# Changing a minibinder for a cyclophilin TM1367-like protein

The target is a cyclophilin TM1367-like domain-containing protein from a Nitrososphaerales archaeon.

Target sequence: MIPQNSMSRLNIAIEVYGKGRAEGEVFRHLAPITLNSLLRNMPLQGRAIRFRDQFVYVTSEIIVGVEKARKRFQKGEIGFISSNGALCFFLKDCEVAMPINLLGKITSGLDILVGARAGDVVSVTISQKT

Starting binder sequence: NDDDDDDEEAEAFRIRVGITIRRMAKAYKRYLKRSDDEELLRRFKRILDRLAKAHRKGDDAAAERLLIQIHAVDMEFLFQ

Modelled complex:
């Protein structure tokens, strides 16, 4: 039996209170400093805010640098804006004007995030499976 | 004689609002130098001033609504 390497892959869950739950995966190798900072600050609670039709986000107080950032994102990808601490969930394929750290992707319940309105209460957790 | 947990949460919120106001005031100074979008600059300043007023008055409901608005305008500046 070959052990699976799960140290670089973690589960993320996003509860939109009163609406449902989205789940996804985040990958340590994409942005290790960002992910470690997020882990130290879990659970992250806040209110959903939308940026046009491109992404919904929750703000944080986390300060990190750029880590393999890119401008092109696919629907369902998870990003982190290093300059303002926004944890972003992309709602469509898009190109953004400044690079954003890529963390991972939503694997289920993206429709819950698509339907989130400004001001909805959001709780984010990141965990390892045991 | 309310719950101690509610008082602690209200204080934490007000501290976060104060920190956000200071951060956004610095951001406004940067945007004044970098942006020629006068309407967006006026909107940012108006929301920031209203947020500061709500904060001074202890109007937490108004402050929470204005926090959402100031973050939304800040995001617009980041992606100009």
């Amino acid at each position: 039996m070959i052990p699976q390497n799960s140290m670089s892959r973690l589960n993320i869950a996003i509860e939109v209170y009163g609406k449902g739950r989205a789940e996804g995966e985040v990958f340590r190798h994409l942005a290790p400093i960002t992910l470690n900072s997020l882990l130290r600050n879990m659970p992250l609670q806040g209110r959903a805010i939308r940026f046009r039709d491109q992404f919904v986000y929750v703000t944080s107080e986390i300060i990190v640098g750029v880590e393999k950032a890119r401008k092109r994102f696919q629907k369902g990808e998870i990003g982190f804006i290093s300059s303002n601490g926004a944890l972003c969930f992309f709602l469509k394929d898009c190109e953004v004007a400044m690079p954003i750290n890529l963390l991972g992707k939503i694997t289920s319940g993206l429709d819950i995030l698509v339907g989130a309105r400004a001001g909805d209460v959001v709780s984010v957790t990141i965990s390892q499976k045991t | 004689n309310d719950d101690d947990d509610d008082d602690e949460e209200a204080e934490a919120f007000r501290i976060r609002v104060g920190i956000t106001i200071r951060r956004m005031a610095k951001a406004y100074k940067r945007y004044l130098k970098r942006s020629d979008d006068e309407e967006l600059l006026r909107r940012f300043k108006r929301i920031l001033d209203r947020l500061a007023k709500a904060h001074r008055k202890g109007d937490d409901a108004a402050a929470e609504r204005l926090l959402i608005q100031i973050h939304a305008v800040d995001m617009e500046f980041l992606f100009q």

All structures and binding effects described here are predicted by computation, not measured in a lab.

## Trial 1: Ile68Lys

Does Ile68Lys improve the binder's hold on the target, or is it a liability?

Prediction: It's a serious liability.

Ile68, in the binder's third helix, rests against the target's Arg47 and Ile49. With lysine there, no reliable binding arrangement emerges. Lysine probably suits neither neighbor, bringing a positive charge close to an arginine and taking a hydrophobic partner from an isoleucine. The starting binder remains the working design.

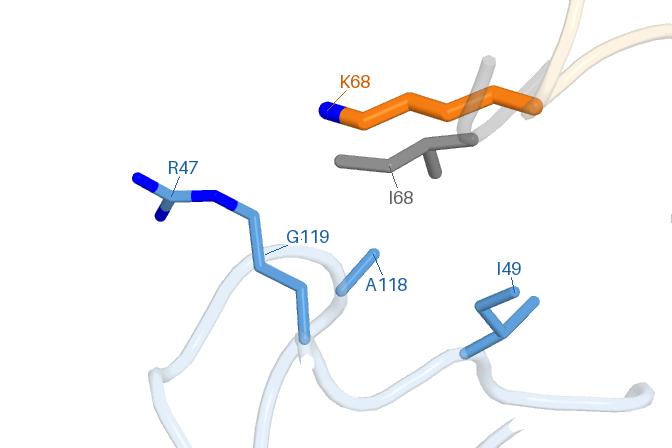
Ile68Lys near the target's Arg47, Ile49, Ala118 and Gly119, with the old side chain gray, the new one orange and target residues blue. Dashes in these pictures mark polar contacts in a single prediction; the text counts only contacts that most of the models share.

## Trial 2: Arg16Lys, Glu64Leu, Ala72Arg, Glu76Pro

Do Arg16Lys, Glu64Leu, Ala72Arg and Glu76Pro together weaken or strengthen association with the target?

Prediction: They weaken it greatly.

The binder gives up Glu64's salt bridge to target Arg47 and Glu76's to target Arg52, and finds no convincing placement. Proline may also distort helix 3, while arginine may crowd the spot where Ala72 grazes the target's Ile49 and Tyr57. No single change can be blamed, and none is kept.

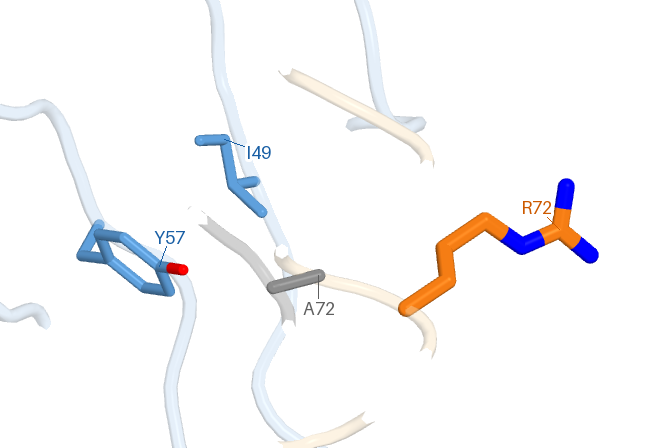
Ala72Arg beside the target's Ile49 and Tyr57, with the variant overlaid on the earlier design's pose.

## Trial 3: Arg16Tyr, Met75Leu, Glu76Arg, Phe79Met

Is it true that Arg16Tyr, Met75Leu, Glu76Arg and Phe79Met would leave binding unaffected?

Prediction: No, binding would drop sharply.

The binder docks differently. Its new Tyr16, in helix 1, takes over the target's Phe51, Phe55, Tyr57 and Met98, a hydrophobic patch previously covered by binder Met75 and Phe79. Positions 75 and 76 lose consistent contact, and Met79 moves to target Gly65. An aromatic residue on another helix may invite a competing orientation, though this set cannot establish that. It is dropped.

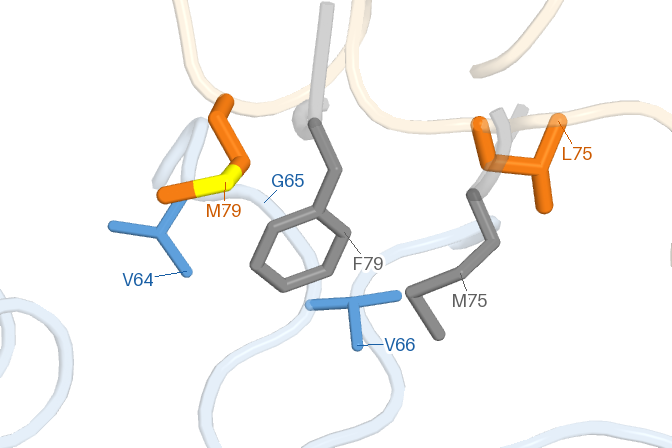
Phe79Met and Met75Leu with the target's Val64, Gly65 and Val66, the old binder overlaid on the new pose.

## Trial 4: Arg16Thr, Glu64Asn, His71Pro, Met75Gln

True or false: Arg16Thr, Glu64Asn, His71Pro and Met75Gln would cost the binder some of its binding.

Prediction: True, much of it is lost.

In the working design, His71 lies against the target's Ile49 and Thr59 and makes a backbone hydrogen bond with its Tyr57. The variant has no dependable docked position. Plausibly, proline disrupts the helix, glutamine is too polar for Met75's aromatic surroundings, and asparagine lacks the charge to pair with target Arg47. The working design stands.

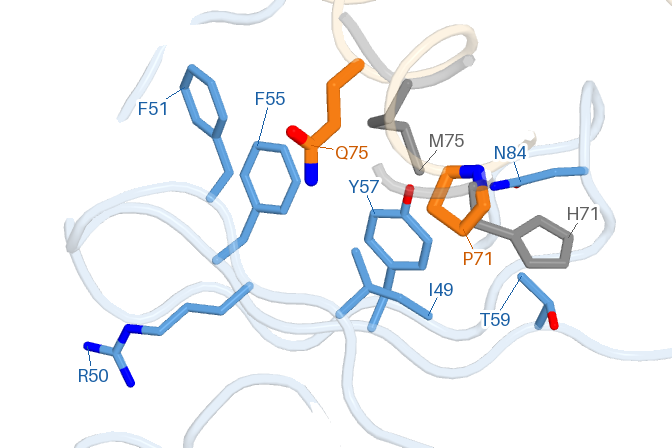
Met75Gln and His71Pro near the target's Ile49, Phe51, Phe55, Tyr57 and Thr59.

## Trial 5: Arg16Gly, Ala72Gln, Met75Leu, Glu76Gln

Does the variant with Arg16Gly, Ala72Gln, Met75Leu and Glu76Gln retain, exceed or fall short of the working design's binding?

Prediction: It falls far short.

How this variant would sit on the target is unresolved. Binder Met75 normally reaches the target's Phe51, Phe55, Tyr57 and Ile81, and branched leucine may fit them less well. Glycine could also loosen helix 1. The individual effects can't be separated, and all four changes are discarded.

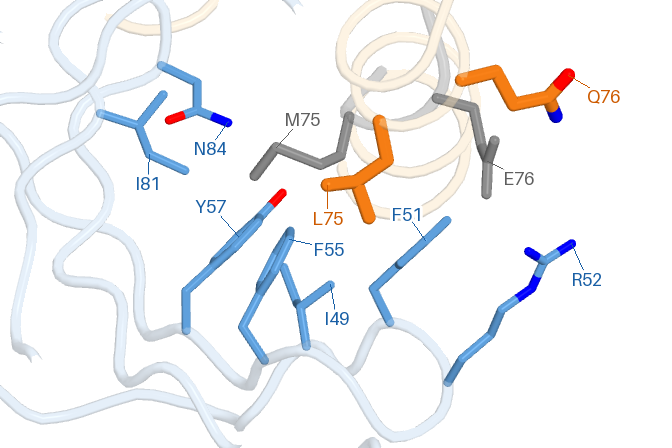
Met75Leu and Glu76Gln among the target's Phe51, Arg52, Phe55, Tyr57 and Ile81.

## Trial 6: Leu78Trp

Suppose I'm thinking of ordering the Leu78Trp variant. Does it bind better or worse than the working design?

Prediction: Much worse.

Leu78, near the end of binder helix 3, leans on the target's Met98. Tryptophan keeps that contact and adds target Ser83, so the contacts alone don't explain the drop. Its large, rigid ring may be awkward to accommodate beside these loops. Leucine stays.

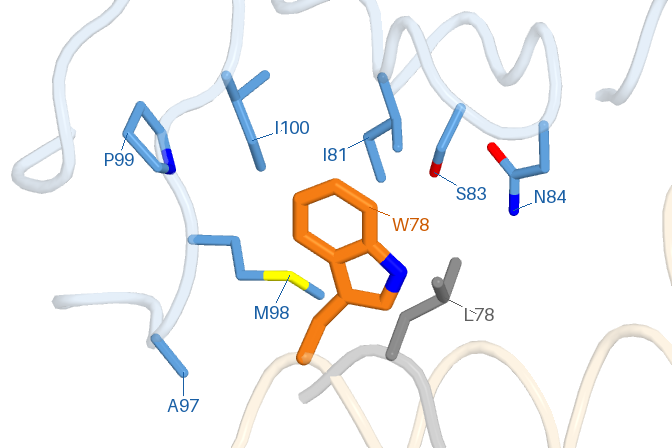
Leu78Trp near the target's Ser83, Asn84, Met98 and Ile100.

## Trial 7: Glu64Phe

Does Glu64Phe improve binding, or is it a liability?

Prediction: It's a major liability.

Phenylalanine still lies against the target's Arg47 and also reaches its Gly119, but cannot form glutamate's salt bridge. Farther along the helix, binder Glu76 loses its contact with target Phe51. The likely lesson is that Arg47 is better served by an opposite charge than by extra hydrophobic surface. The change is not kept.

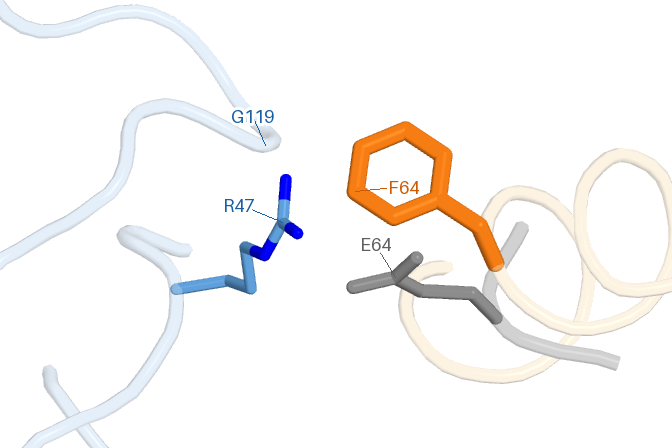
Glu64Phe beside the target's Arg47 and Gly119.

## Trial 8: Met75Val

Does Met75Val weaken or strengthen the binder's association with the target?

Prediction: It weakens it substantially.

Valine still meets the target's Phe51, Phe55 and Tyr57, but no longer its Ile81, and the binder shifts. Binder Glu76 loses its salt bridge to target Arg52, and Phe79 leaves target Ile81 and Ala97. New helix 1 contacts, from Ile19 and Arg23 to the target's Ser60–Glu61 stretch, don't compensate. Methionine's reach and flexibility appear to seat the helix, and it stays.

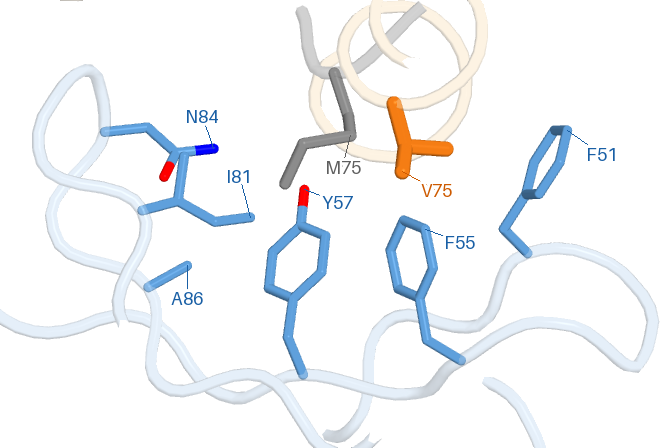
Met75Val among the target's Phe51, Phe55, Tyr57 and Ile81.

## Trial 9: Phe79Met

Is it true that Phe79Met would leave binding unaffected?

Prediction: No, binding would rise.

Methionine keeps phenylalanine's contacts with the target's Phe51, Phe55, Val96 and Met98, while giving up Ile81, Ala97 and Ile100. The lost contacts don't account for a gain, but a flexible chain may settle here more easily than a rigid ring. This change also appeared in trial 3, whose loss presumably depended on the accompanying changes. Phe79Met joins the working design.

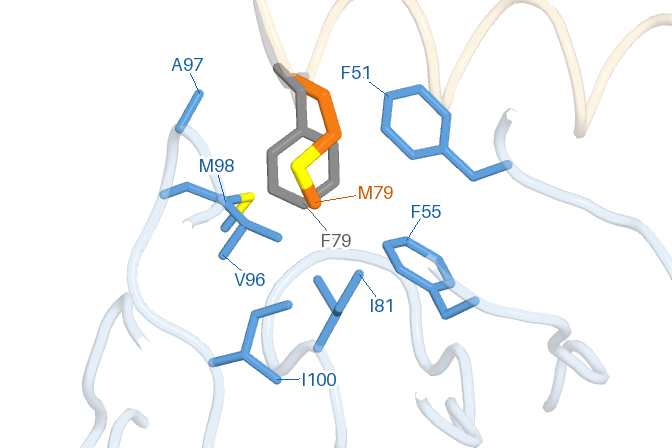
Phe79Met with the target's Phe51, Phe55, Ile81, Val96, Ala97, Met98 and Ile100.

## Trial 10: Ile15Ala, Ile19Arg, Ile47Leu, Glu64Asp

True or false: Ile15Ala, Ile19Arg, Ile47Leu and Glu64Asp would cost the binder some of its binding.

Prediction: False; it gains binding.

Where binder Ile19 only brushed the target's Glu61, arginine forms a salt bridge from helix 1. Asp64, though shorter than glutamate, preserves the bridge to target Arg47. Binder positions 15 and 47 make no lasting target contact before or after. The added charge pair is an attractive explanation, but it isn't tested alone. All four changes enter the working design.

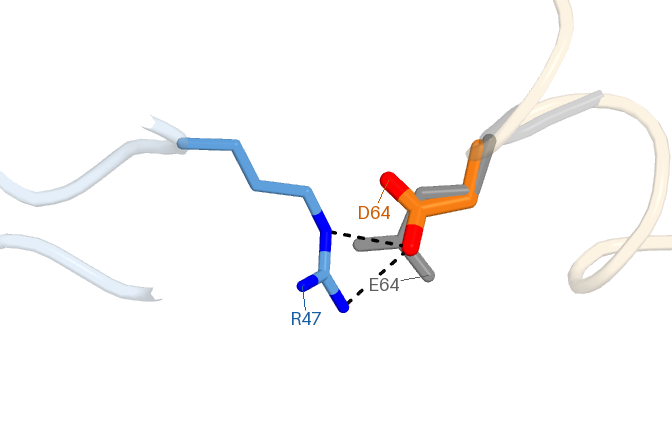
Glu64Asp beside the target's Arg47.

## Trial 11: Ala25Lys, Lys26Val, Ile68Val, Asp74His

Does the variant with Ala25Lys, Lys26Val, Ile68Val and Asp74His retain, exceed or fall short of the working design's binding?

Prediction: It retains it.

Binder Val68 stays against the target's Arg47 but no longer reaches its Ile49. His74 skims target Asn84, as aspartate did, and binder positions 25 and 26 remain out of regular contact. At least in this combination, position 68 seems to tolerate a smaller hydrophobic residue. With no gain, the set is left behind.

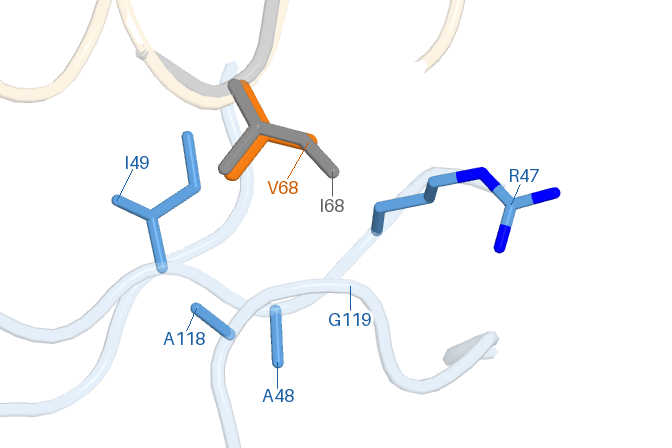
Ile68Val near the target's Arg47, Ala48 and Ile49.

## Trial 12: Ile68Glu, His71Thr, Asp74Tyr, Met75Val

I'm considering a variant with Ile68Glu, His71Thr, Asp74Tyr and Met75Val. Does it bind better or worse than the working design?

Prediction: Far worse.

Binder Glu68 loses the target's Ile49, Thr71 loses the backbone hydrogen bond with Tyr57, and Val75 misses Ile81. Tyr74 settles against target Asn84, but binder Leu78 leaves that residue, and Asp64 nestles less closely against target Arg47. Met75Val was costly alone and may explain much of this result. Nothing carries forward.

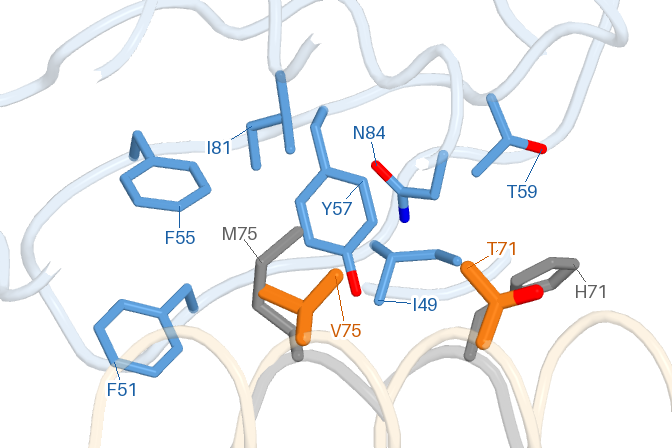
Met75Val and His71Thr with the target's Ile49, Phe55, Tyr57, Thr59 and Ile81.

## Trial 13: Arg19Gln, Asp64Phe, Ala72Glu, Met75Val

Do Arg19Gln, Asp64Phe, Ala72Glu and Met75Val improve binding, or are they a liability?

Prediction: They're a heavy liability.

The binder shifts, and its salt bridges to the target's Glu61, Arg47 and Arg52 all disappear. Gln19 instead hydrogen-bonds to the backbone of Glu61, while Phe64 and Glu72 hold no target partner. Binder Arg23 gains backbone hydrogen bonds to target Ile62 and Asn84, evidently too little to compensate. Phe64 and Val75 each hurt alone earlier, making both likely contributors. The set is rejected.

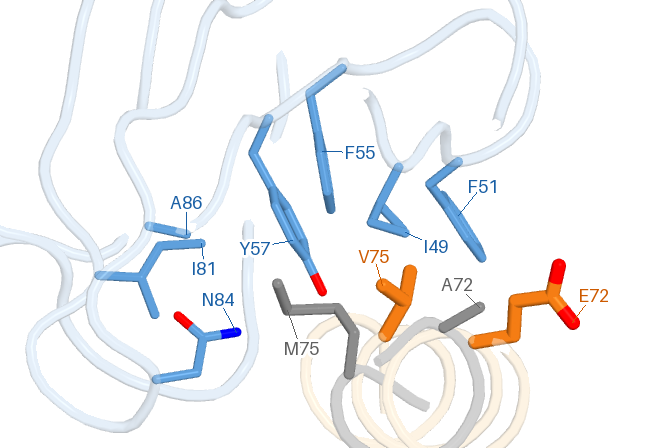
Met75Val and Ala72Glu near the target's Ile49, Phe51, Phe55, Tyr57 and Ile81.

## Trial 14: Glu76Gln

Does Glu76Gln weaken or strengthen association with the target?

Prediction: Neither.

Glutamine removes the salt bridge to the target's Arg52 and only grazes its Phe51. That bridge seems dispensable, perhaps because water competes well for charges at this loop. The result also suggests that Glu76Gln was not the main problem in trial 5. The working design keeps Glu76.

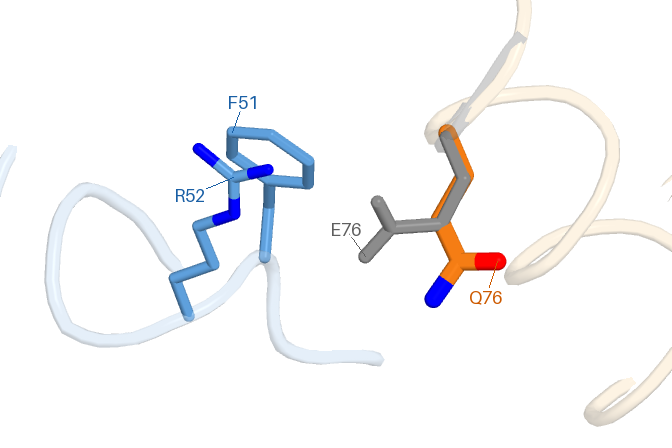
Glu76Gln beside the target's Phe51 and Arg52.

## Trial 15: Glu76Leu

Is it true that Glu76Leu would leave binding unaffected?

Prediction: Yes, essentially unaffected.

Leucine preserves the contact with the target's Phe51 and forfeits the bridge to its Arg52. Since polar and hydrophobic replacements perform alike, binder position 76 appears to need neither charge nor close contact with Phe51. Leucine offers no advantage and isn't adopted.

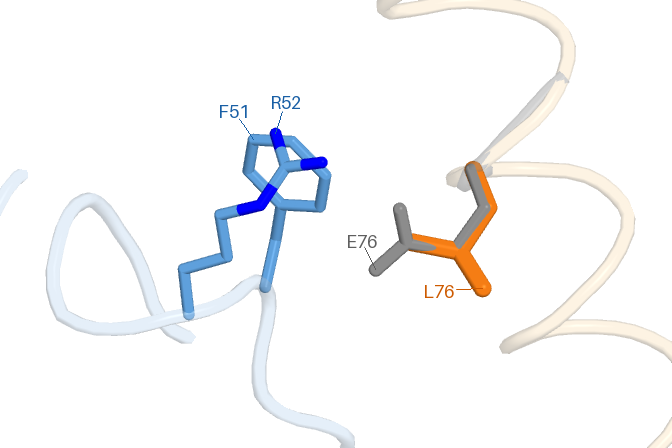
Glu76Leu next to the target's Phe51 and Arg52.

## Trial 16: Arg23Glu, Asp64Tyr, His71Arg, Met79Lys

True or false: Arg23Glu, Asp64Tyr, His71Arg and Met79Lys would cost the binder some of its binding.

Prediction: True, and the loss is large.

No trustworthy complex emerges, and each change is a possible cause. Binder Glu23 puts an acid near target Glu61, and Tyr64 cannot form a salt bridge with target Arg47. Arg71 and Lys79 bring charges to largely nonpolar target surfaces, around Ile49 and Phe55 respectively. The working design is unchanged.

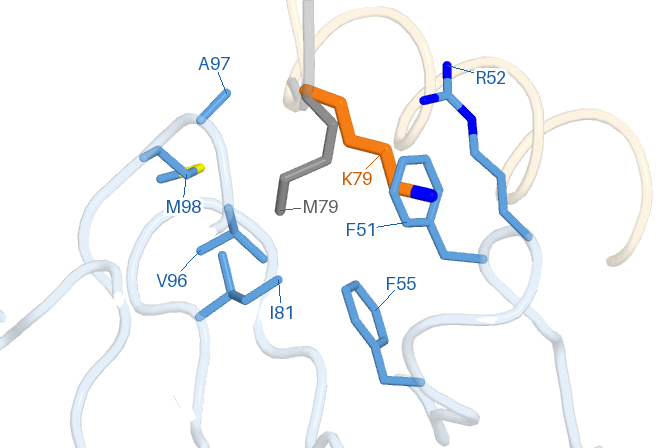
Met79Lys near the target's Phe51, Phe55, Val96 and Met98, with the variant overlaid on the earlier design's pose.

## Trial 17: Met79Ala

Does the Met79Ala variant retain, exceed or fall short of the working design's binding?

Prediction: It retains it.

Alanine touches only the target's Phe51, giving up Phe55, Val96 and Met98, and binder Leu78 also leaves Met98. That these losses cost so little suggests position 79 needn't fill the space. The gain in trial 9 may owe more to removing phenylalanine than to adding methionine. Met79 nevertheless stays, as alanine is no better.

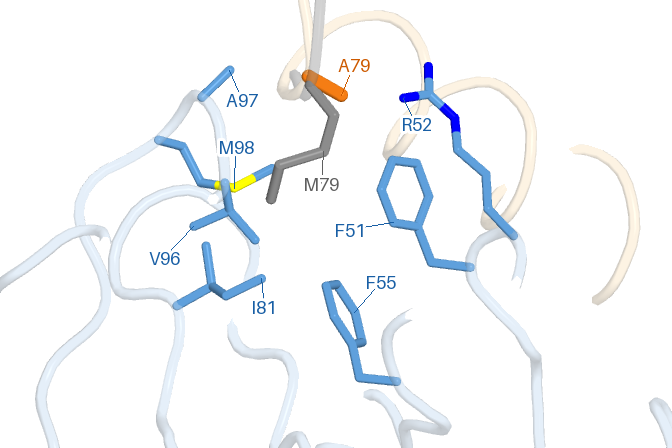
Met79Ala with the target's Phe51, Phe55, Val96 and Met98.

## Trial 18: Arg23Leu

If I order the Arg23Leu variant, will it bind better or worse than the working design?

Prediction: Neither, it's about the same.

Arg23, in binder helix 1, has only a glancing contact with the target's Glu61, and leucine has no consistent one. With binder Arg19 already pairing with that glutamate, this arginine probably adds little. The change isn't taken up.

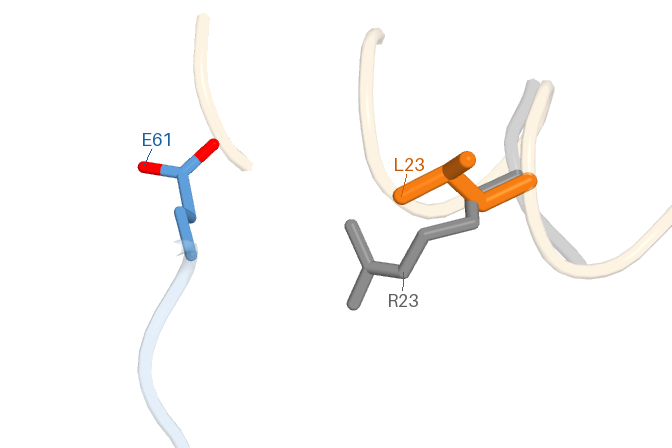
Arg23Leu near the target's Glu61.

## Trial 19: Arg16Lys

Does Arg16Lys improve binding, or is it a liability?

Prediction: Neither; it's neutral.

In the working design, binder Arg16 rests against the target's Glu61. Lysine makes lighter contact but keeps the positive charge, which may be enough beside an acidic residue. This also makes it an unlikely culprit in trial 2. Arg16 remains.

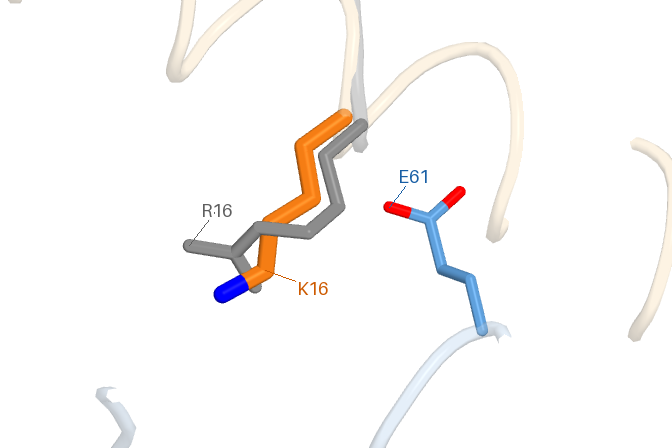
Arg16Lys beside the target's Glu61.

## The overall best design

The best design comes from trial 10 and carries Ile15Ala, Ile19Arg, Ile47Leu, Glu64Asp and Phe79Met. It is predicted to bind far better than the starting binder, through a confidently modelled interface.

Final binder sequence: NDDDDDDEEAEAFRARVGRTIRRMAKAYKRYLKRSDDEELLRRFKRLLDRLAKAHRKGDDAAADRLLIQIHAVDMEFLMQ

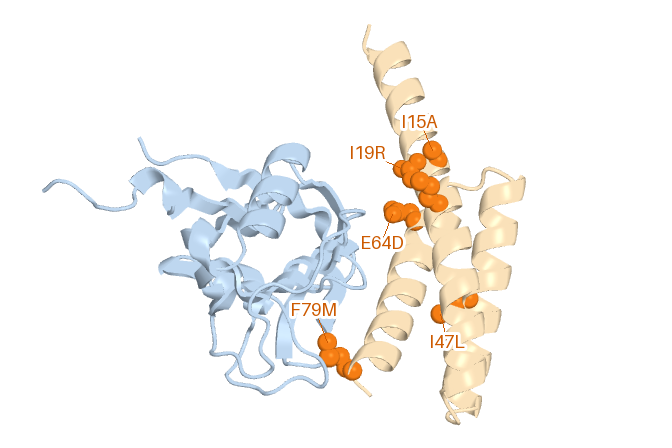
The whole final complex, with the target pale blue, the binder pale orange and side chains that differ from the start as orange spheres.

## What this target wants from a binder

The predictions favor a helix laid across the target's hydrophobic strands. Binder Met75 is central, its long, flexible side chain reaching target Phe51, Phe55, Tyr57 and Ile81. Binder position 68 favors isoleucine, or perhaps valine, beside target Arg47 and Ile49. His71 is worth keeping for its contacts and hydrogen bond, although it was never changed alone.

The favored charges are an acid at binder position 64, facing target Arg47, and probably arginine at 19, facing target Glu61. Near the helix's end, leucine suits binder position 78, and methionine or alanine suits 79. Binder positions 16, 23 and 76 tolerate the single changes tried.

The predictions argue against lysine at binder position 68, phenylalanine at 64, valine at 75 and tryptophan at 78, and more tentatively against phenylalanine at 79 and proline within helix 3. Side chains that fit and match the target's charges fare better in these models than ones that merely touch more of it.